Antibody Fv variants against a bacterial reactive intermediate/imine deaminase

The Fv covered a largely helical face of a bacterial reactive intermediate/imine deaminase. Charged and hydrophobic side chains mingled along two helices, bordered by mostly polar loops. All structures and binding outcomes here were computed, and none was measured. Numbering is sequential along each chain and follows no antibody scheme.

Target sequence: MEKTVIKTNKAPVPVARYSQGIKIGNMLYTQGTIALDPQTNKMVEGDIIVQTKRVFESLTAILDSAGMKPEDVIKANVYVSDLKDFQEFNKLYNAYFPADPPPVRTTVQAKLPLNALVEVEVVAWKA

Starting Fv: VH: EVQLVESGGGLVQPGRSLKLSCLASGSGSSFDQMKWIRQAPGKGLEWVASILGSGSMTYYADTVKGRFTISRDNARNTLYLQMTSLRSEDTALYYCAAELYSSKSSEKEFWGPGTVVTVSS VL: EIVLTQSPTTMAASPGEKVTLNCLASSSIEYITWYQQKSGASPKLWIYGTSKLASGVPNRFSGSGSGTSYSLAISSMEAEDVATYYCLHDLFRYPHTFGAGTKLELK

Predicted starting complex, target first:
């Protein structure tokens, strides 16, 4: 069973030794994604709404490059820098994953790279 | 300062084709989403199409799906809307809008002044 | 597809009056966006994320709502607020849909 490296210029290119995504069989594992501009690799400035939107657009690009959609996501790991933003993040999260069943999920507070407000990684599966 | 200027509108007969352009100027090519929104005379706003990133993720309103194609040329900072099989109900002022990866505050969105498309026999 | 129904279609308010514009969604949504369009001008982003004011929007404006019912309010009407206001559903879901607009006039 071979690993396929998922690579797209529509999501931030890696700045260290990691892949944007790895597909094995029908499973996709994505990088942790923060709100970087994929053309400049600089942090998008803005509040939790602005940064979460950018994060999910980058994840969508990685999913699309693997032939998948947000509805194929089965697990989401969420990291927020300050839990005061959790409720607002959750509204965007629910809009991104409206289908049943929703992905399994973990959300924790953590200090993030580049003072990001949010970071998300996902696991997706498609038959 | 970012400016968007649409062009390519005009009077055409039903069934014909027209290609709209939107030139973005002012700063680099750090736009995330670009889109077309139209407004028929005396009517409200209607979303037409969106294109994300470097051009491969595109979305269309049901009313134009299959007839219109959105594309972008990032080297020229230009957004396009290729319209085919035009109908009288496509008559509108067509706006180009773009979301910038803002560096300073809440989300910013830029709009052009629009270009008029009239579809009439 | 989400259908947005704005009410009233037209509204007039005197300077200093409180104004409330309504937007009803055909099914539950998480966020609404508002645009202001003055006669002869392009629309401007006014409120995003239901309640966040866009850059340059006076703090007499506010947005609220949840589920299917959303509103834009002006605490004290001013002449410069004369415009048509549109609600939009555009967050992560396609197609994007505008309401038909509410025209706000000065009484």
């Amino acid at each position: 069973m071979e690993k396929t490296v998922i690579k797209t210029n529509k999501a931030p290119v890696p700045v260290a030794r990691y892949s944007q995504g790895i597909k094995i069989g029908n499973m996709l594992y994505t990088q942790g994604t923060i709100a970087l501009d994929p053309q400049t690799n600089k942090m998008v400035e803005g509040d939790i709404i602005v940064q979460t939107k950018r994060v999910f657009e980058s994840l969508t690009a990685i999913l699309d490059s693997a032939g998948m959609k947000p509805e194929d996501v089965i697990k989401a790991n969420v990291y927020v820098s300050d839990l005061k933003d959790f409720q607002e993040f959750n509204k965007l999260y629910n809009a991104y994953f409206p289908a049943d069943p929703p992905p399994v999920r973990t959300t924790v507070q953590a200090k993030l790279p580049l003072n990001a407000l949010v970071e998300v990684e996902v696991v997706a599966w498609k038959a | 300062e970012v400016q968007l200027v649409e062009s390519g509108g005009g009077l055409v007969q039903p069934g014909r084709s027209l290609k709209l352009s939107c030139l973005a100027s002012g700063s680099g090519s750090s736009f995330d989403q670009m889109k077309w929104i139209r407004q028929a005379p005396g009517k409200g706003l209607e979303w037409v199409a969106s294109i994300l990133g470097s051009g491969s993720m595109t979305y269309y309103a049901d009313t134009v799906k299959g007839r219109f194609t959105i594309s972008r040329d990032n080297a020229r900072n230009t957004l396009y809307l290729q319209m085919t099989s035009l109908r009288s109900e496509d008559t509108a002022l067509y706006y180009c809008a773009a979301e910038l990866y803002s560096s300073k505050s809440s989300e910013k969105e830029f709009w052009g002044p629009g270009t008029v498309v009239t579809v009439s026999s | 597809e989400i259908v947005l129904t704005q009410s009233p279609t037209t509204m007039a308010a005197s300077p200093g009056e409180k104004v409330t514009l309504n937007c009803l969604a055909s099914s539950s949504i998480e966020y609404i966006t508002w645009y202001q369009q003055k006669s002869g001008a392009s629309p401007k982003l006014w409120i995003y994320g239901t309640s966040k004011l866009a850059s340059g929007v006076p703090n007499r404006f506010s947005g609220s709502g949840s589920g299917t019912s959303y509103s834009l309010a002006i605490s004290s009407m001013e002449a410069e607020d004369v415009a048509t206001y549109y609600c939009l559903h555009d967050l992560f879901r396609y197609p994007h849909t505008f309401g038909a607009g509410t025209k706000l006039e000065l009484k």

The starting design was the first incumbent, the best design so far, on which each variant was built. The first variant put proline in place of heavy-chain Asp32, phenylalanine in place of heavy-chain Tyr101, serine in place of light-chain Glu30 and asparagine in place of light-chain Tyr31. Asp32 and Tyr101 had both bonded to the target's Arg54, while Glu30 and Tyr31 lay against its Glu88–Ala95 helix. These mutations produced much weaker predicted binding. The model could not place the Fv reliably, so contacts offered no explanation.

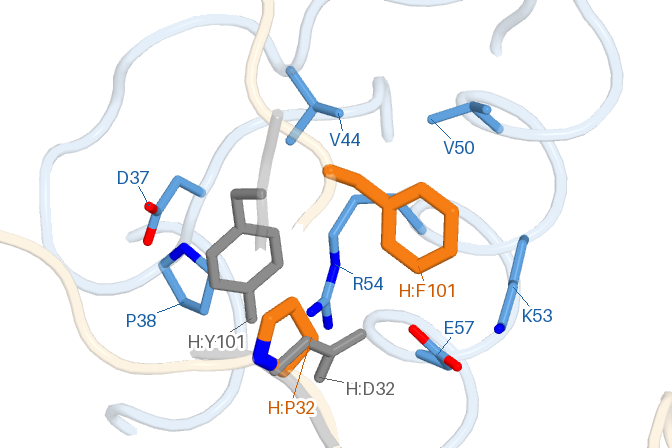
Heavy-chain Phe101 and Pro32 are laid onto the incumbent's pose near target Asp37, Val44 and Arg54, with old side chains gray, new ones orange and target residues blue. Dashes in these pictures mark polar contacts in a single prediction; some don't hold up in repeat predictions, and the text doesn't count them.

The second variant had heavy-chain lysine in place of Ser30, proline in place of Ser56, glutamate in place of Ser105 and threonine in place of Ser106. Ser30 had hydrogen-bonded to the target's Asp37 and Ser56 had rested on its Lys10; the others made little or no contact. Swapped into the incumbent, the set severely impaired modelled binding. No dependable pose emerged to show why.

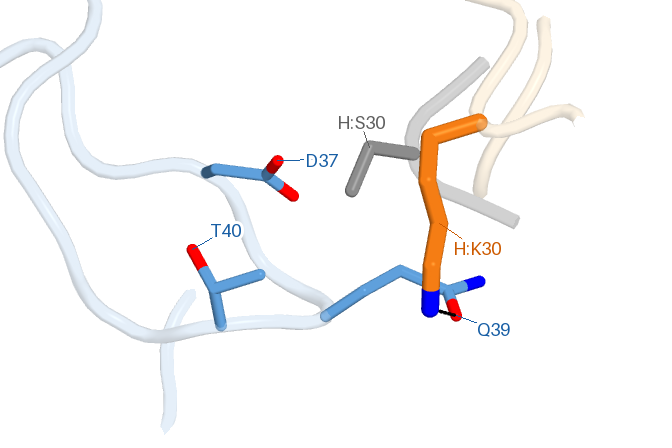
Lysine in place of heavy-chain Ser30 is shown with target Asp37, Gln39 and Thr40.

The third variant carried glutamine in place of heavy-chain Gly53, which had no lasting contact, and methionine in place of light-chain Tyr31, which had hydrogen-bonded to the target's Glu88 and leaned on Lys91 and Leu92. It was predicted to bind far more tightly and became the incumbent. Gln53 grazed the target's Pro38 and Gln39, Met31 kept Lys91 and Leu92, and light-chain Lys52 gained a salt bridge to Glu88. Flexible methionine may have suited that greasy patch while freeing Glu88, though neither mutation was tested alone.

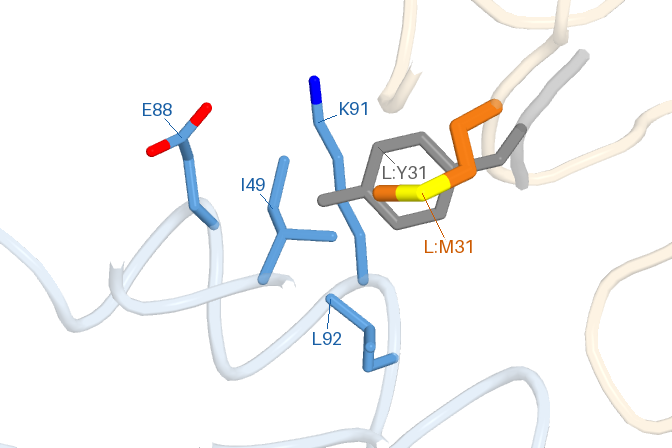
Methionine in place of light-chain Tyr31 is shown with target Ile49, Glu88, Lys91 and Leu92.

The fourth variant put phenylalanine in place of heavy-chain Glu107, leucine in place of light-chain Glu30 and histidine in place of light-chain Lys52. Glu107 and Lys52 had formed salt bridges with the target's Lys53 and Glu88, respectively, and Glu30 had touched its Lys91. Computed binding was far weaker than the incumbent's. The pose was uncertain, leaving the removal of charged partners as only a possible cause.

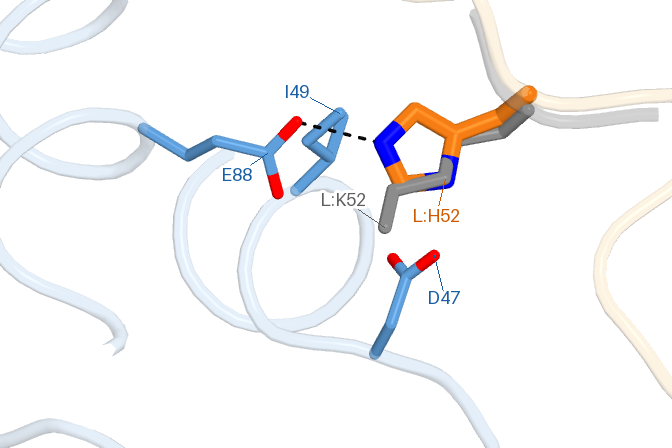
Histidine in place of light-chain Lys52 is shown with target Asp47, Ile49 and Glu88.

The fifth variant had heavy-chain glycine in place of Asp32, glutamine in place of Ser54 and isoleucine in place of Tyr101. Asp32 had paired with the target's Arg54 but crowded its like-charged Glu57, Ser54 had touched Lys10, and Tyr101 had met Val44 and Lys53. The trio conferred improved predicted binding and was carried forward. Gln54 hydrogen-bonded to the target's Asn9 backbone and lay across Lys10 and Pro38, Ile101 met Asp37 and Val44, and Gln53 gained a hydrogen bond to Asp37. Glycine made no steady contact, but may have relieved repulsion from Glu57.

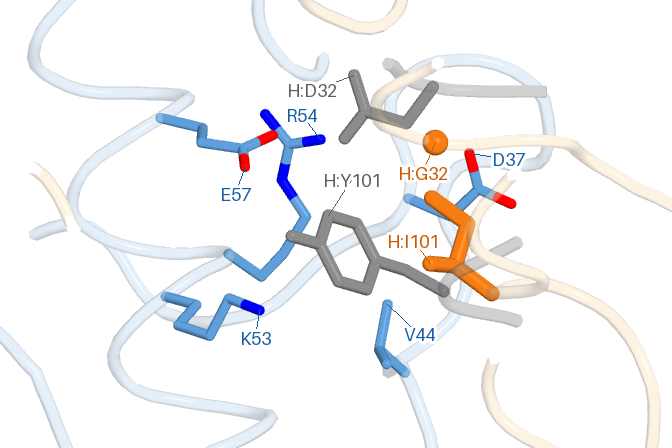
Heavy-chain Ile101 and Gly32 are shown with target Asp37, Val44, Lys53, Arg54 and Glu57.

The sixth variant introduced heavy-chain lysine in place of Gln53, aspartate in place of Ser56 and asparagine in place of Glu99. Gln53 had hydrogen-bonded to the target's Asp37, Gln39 and Arg54, Ser56 had touched Lys10, and Glu99 had sat near Glu57. Modelled binding went down sharply. The new lysine kept only the Gln39 hydrogen bond, Asp56 paired with Lys10 but approached the target's Asp64, and Asn99 lost contact. Glutamine both donates and accepts hydrogen bonds, so it probably served the mixed charges better than lysine.

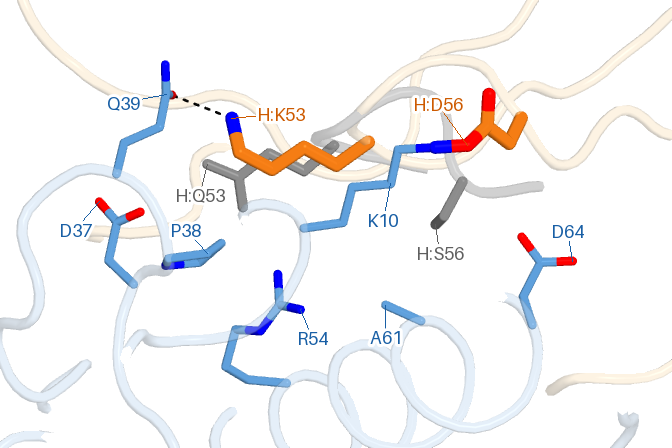
Heavy-chain Lys53 and Asp56 are shown with target Lys10, Asp37, Gln39, Arg54 and Asp64.

The seventh variant put asparagine in place of heavy-chain Ser56, alanine in place of light-chain Tyr48 and valine in place of light-chain Leu91. The old residues had met the target's Lys10, its Asp47, and its Leu92 and Ala95, respectively. The result was weaker predicted binding. Asn56 still touched Lys10, but Ala48 lost the Asp47 hydrogen bond and Val91 only brushed the helix. The shorter light-chain side chains probably lacked reach.

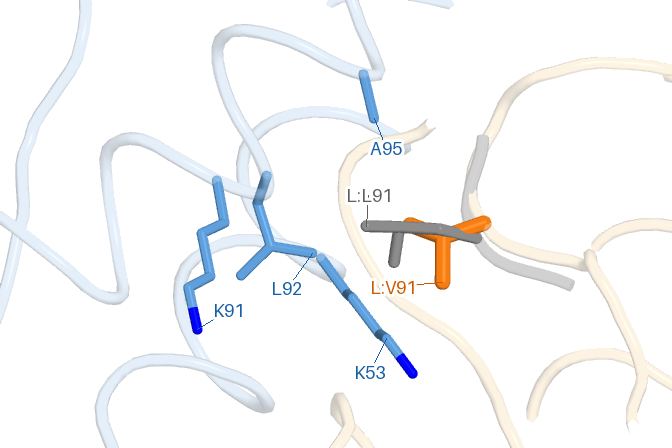
Valine in place of light-chain Leu91 is shown with target Lys53, Lys91, Leu92 and Ala95.

The eighth variant had heavy-chain serine in place of Gln33, phenylalanine in place of Leu52, serine in place of Lys104 and leucine in place of Glu107. Leu52 had rested on the target's Glu57, Gln33 and Lys104 had skimmed Glu57 and Glu45, and Glu107 no longer had a steady partner. The mutations boosted computed binding, giving a new incumbent. Phe52 extended to the target's Thr60, Leu107 covered Val50, and heavy-chain Ser105 gained a backbone-to-backbone hydrogen bond with Asp47. Added hydrophobic cover on this helix plausibly outweighed light-chain Phe92 slipping off Leu92 and Ala95.

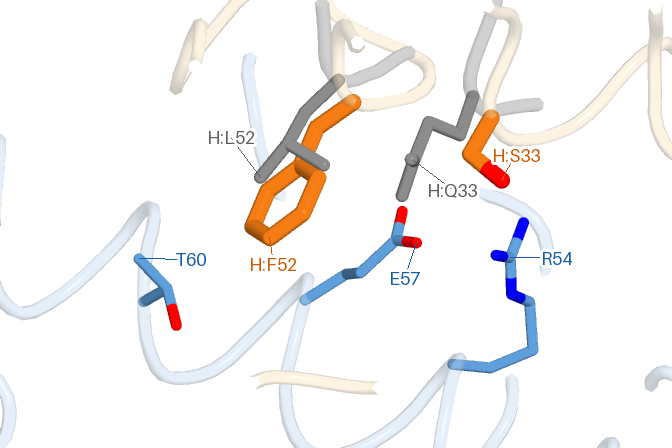
Heavy-chain Phe52 and Ser33 are shown with target Arg54, Glu57 and Thr60.

The ninth variant put heavy-chain asparagine in place of Ser30 and alanine in place of Ser103, with light-chain tryptophan in place of Tyr48 and alanine in place of Leu91. Ser30 had hydrogen-bonded to the target's Asp37 and Gln39, and Tyr48 to its Asp47; the others were marginal. It was expected to bind far less tightly. Those hydrogen bonds vanished, as did Ser105's. Trp48 reached the target's Val50 while heavy-chain Leu107 left it, suggesting that the larger ring disturbed its neighbours.

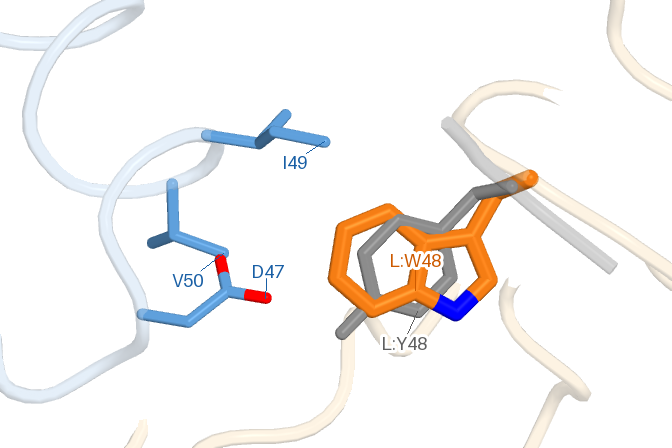
Tryptophan in place of light-chain Tyr48 is shown with target Asp47, Ile49 and Val50.

The tenth variant carried glutamate in place of heavy-chain Ser30, the partner of target Asp37 and Gln39. It also had glycine in place of heavy-chain Ser103 and valine in place of light-chain Leu91, which had grazed the target's Glu45 and Leu92. Predicted binding was weaker than the incumbent's. Val91 settled against Leu92, but Glu30, while bonding to Gln39, brought negative charge beside Asp37. Serine's small hydroxyl seemed the better fit there.

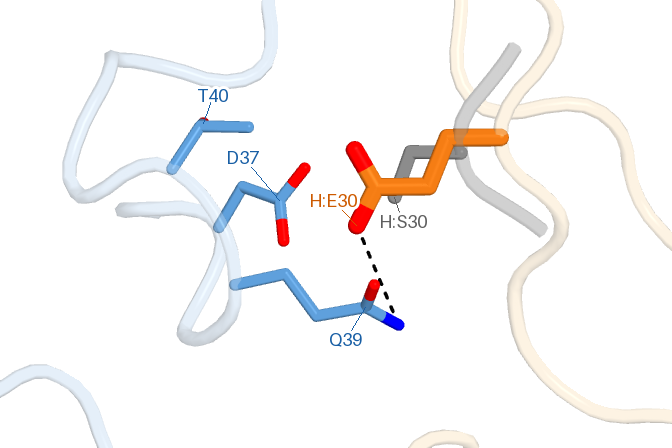
Glutamate in place of heavy-chain Ser30 is shown with target Asp37, Gln39 and Thr40.

The eleventh variant had heavy-chain aspartate in place of Gly32, threonine in place of Ser105 and phenylalanine in place of Leu107. These had brushed the target's Arg54, bonded to its Asp47 backbone and covered its Val50, respectively. The set conferred greatly diminished modelled binding. Thr105 and Phe107 kept their contacts, and Asp32 regained the Arg54 salt bridge, but Gln54 lost its bond to Asn9. Renewed repulsion between Asp32 and the target's Glu57 may have contributed.

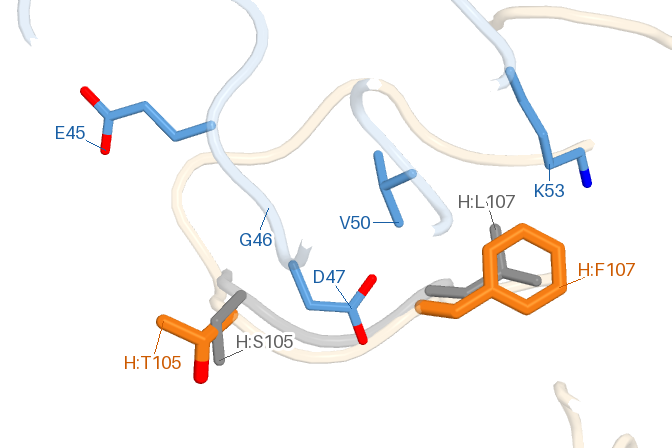
Heavy-chain Thr105 and Phe107 are shown with target Glu45, Asp47, Val50 and Lys53.

The twelfth variant introduced heavy-chain glycine in place of Ser33, glutamate in place of Gln54 and valine in place of Ser102. Gln54 had held the target's Asn9, Lys10 and Pro38, while the serines skimmed Glu57 and Glu45. Computed binding went down. Glu54 retained only Lys10, probably because a carboxylate cannot replace the amide's hydrogen-bond donor.

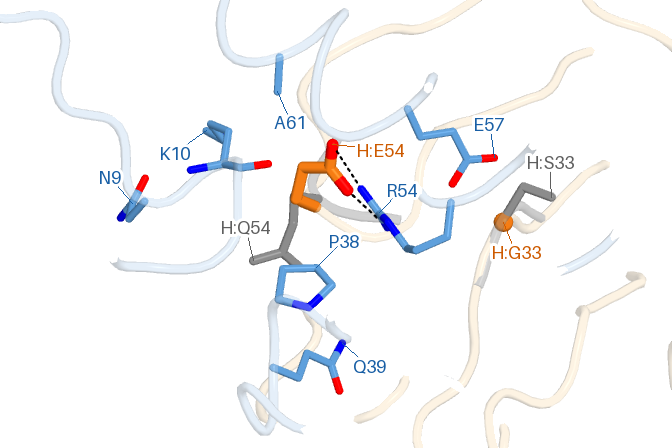
Heavy-chain Glu54 and Gly33 are shown with target Asn9, Lys10, Pro38 and Glu57.

The thirteenth variant put heavy-chain leucine in place of that same Gln54 and lysine in place of Ser102, plus isoleucine in place of light-chain Gly49, which had grazed the target's Ile49 and Glu88. These produced weaker predicted binding. The new isoleucine met the target's Ile49 and Lys91, but Leu107 left Val50. Leu54 kept Lys10 and Pro38 without the Asn9 bond, again suggesting that the amide mattered.

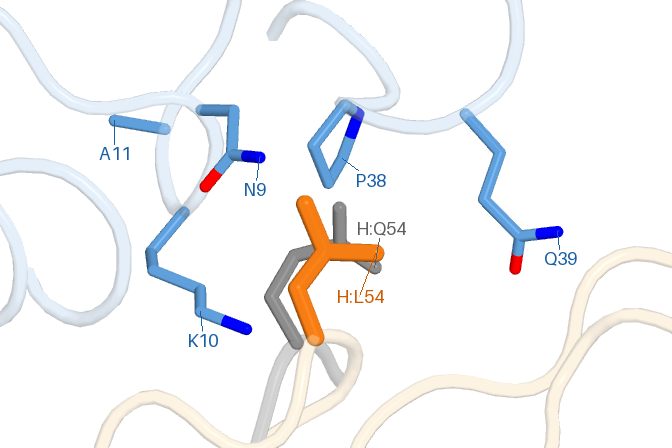
Leucine in place of heavy-chain Gln54 is shown with target Asn9, Lys10 and Pro38.

The fourteenth variant had heavy-chain asparagine in place of Phe52, leucine in place of Glu99, asparagine in place of Ser106 and alanine in place of Leu107. Phe52 had covered the target's Glu57 and Thr60, Glu99 had paired with Arg54, Leu107 had covered Val50, and Ser106 was peripheral. The changes severely impaired modelled binding. No reliable pose remained, though stripping three contacts from one helix was a plausible cause.

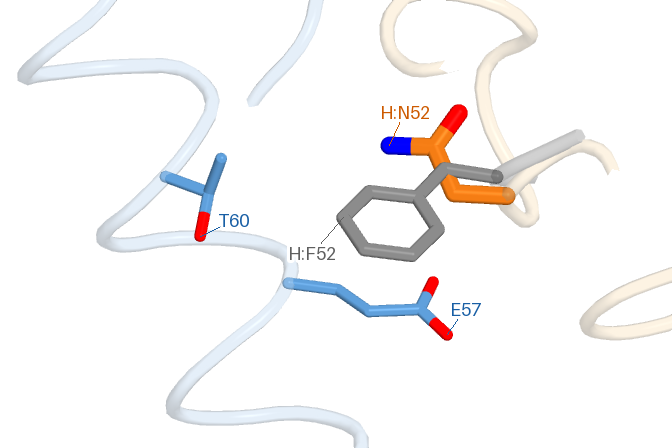
Asparagine in place of heavy-chain Phe52 is laid onto the incumbent's pose beside target Glu57 and Thr60.

The best design was the eighth variant, with a confidently modelled interface and far stronger predicted binding than the start. It carried heavy-chain Gly32, Ser33, Phe52, Gln53, Gln54, Ile101, Ser104 and Leu107, and light-chain Met31.

Final Fv: VH: EVQLVESGGGLVQPGRSLKLSCLASGSGSSFGSMKWIRQAPGKGLEWVASIFQQGSMTYYADTVKGRFTISRDNARNTLYLQMTSLRSEDTALYYCAAELISSSSSLKEFWGPGTVVTVSS VL: EIVLTQSPTTMAASPGEKVTLNCLASSSIEMITWYQQKSGASPKLWIYGTSKLASGVPNRFSGSGSGTSYSLAISSMEAEDVATYYCLHDLFRYPHTFGAGTKLELK

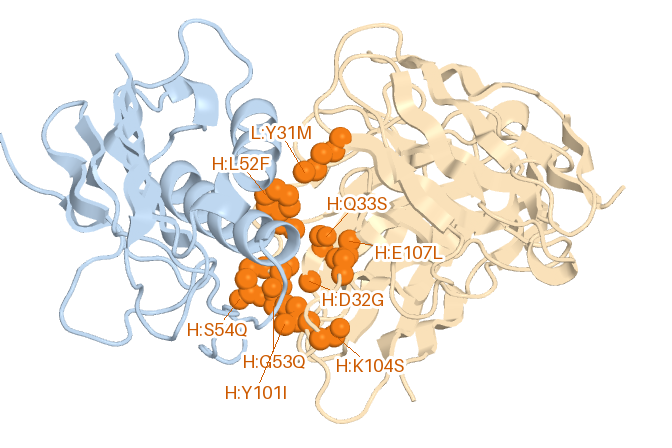
The final complex is shown with the target pale blue, the Fv pale orange and mutated side chains as orange spheres.

Since mutations always came in groups, preferences at single positions remained inferences. Along the target's loops, the predictions favored neutral hydrogen bonders: heavy-chain Ser30 and Gln53 at Asp37 and Gln39, Gln54 at Asn9, and light-chain Tyr48 at Asp47. They favored hydrophobic cover from heavy-chain Phe52 at Thr60, Ile101 at Val44 and Leu107 at Val50, and from light-chain Met31 at Leu92 and Phe92 at Phe56 and Tyr96. Salt bridges remained from heavy-chain Glu99 to the target's Arg54 and from light-chain Lys52 to its Glu88. The predictions argued against adding acids beside the target's Asp37, Glu57 or Asp64, replacing either heavy-chain glutamine at 53 or 54, and shrinking or enlarging light-chain Tyr48.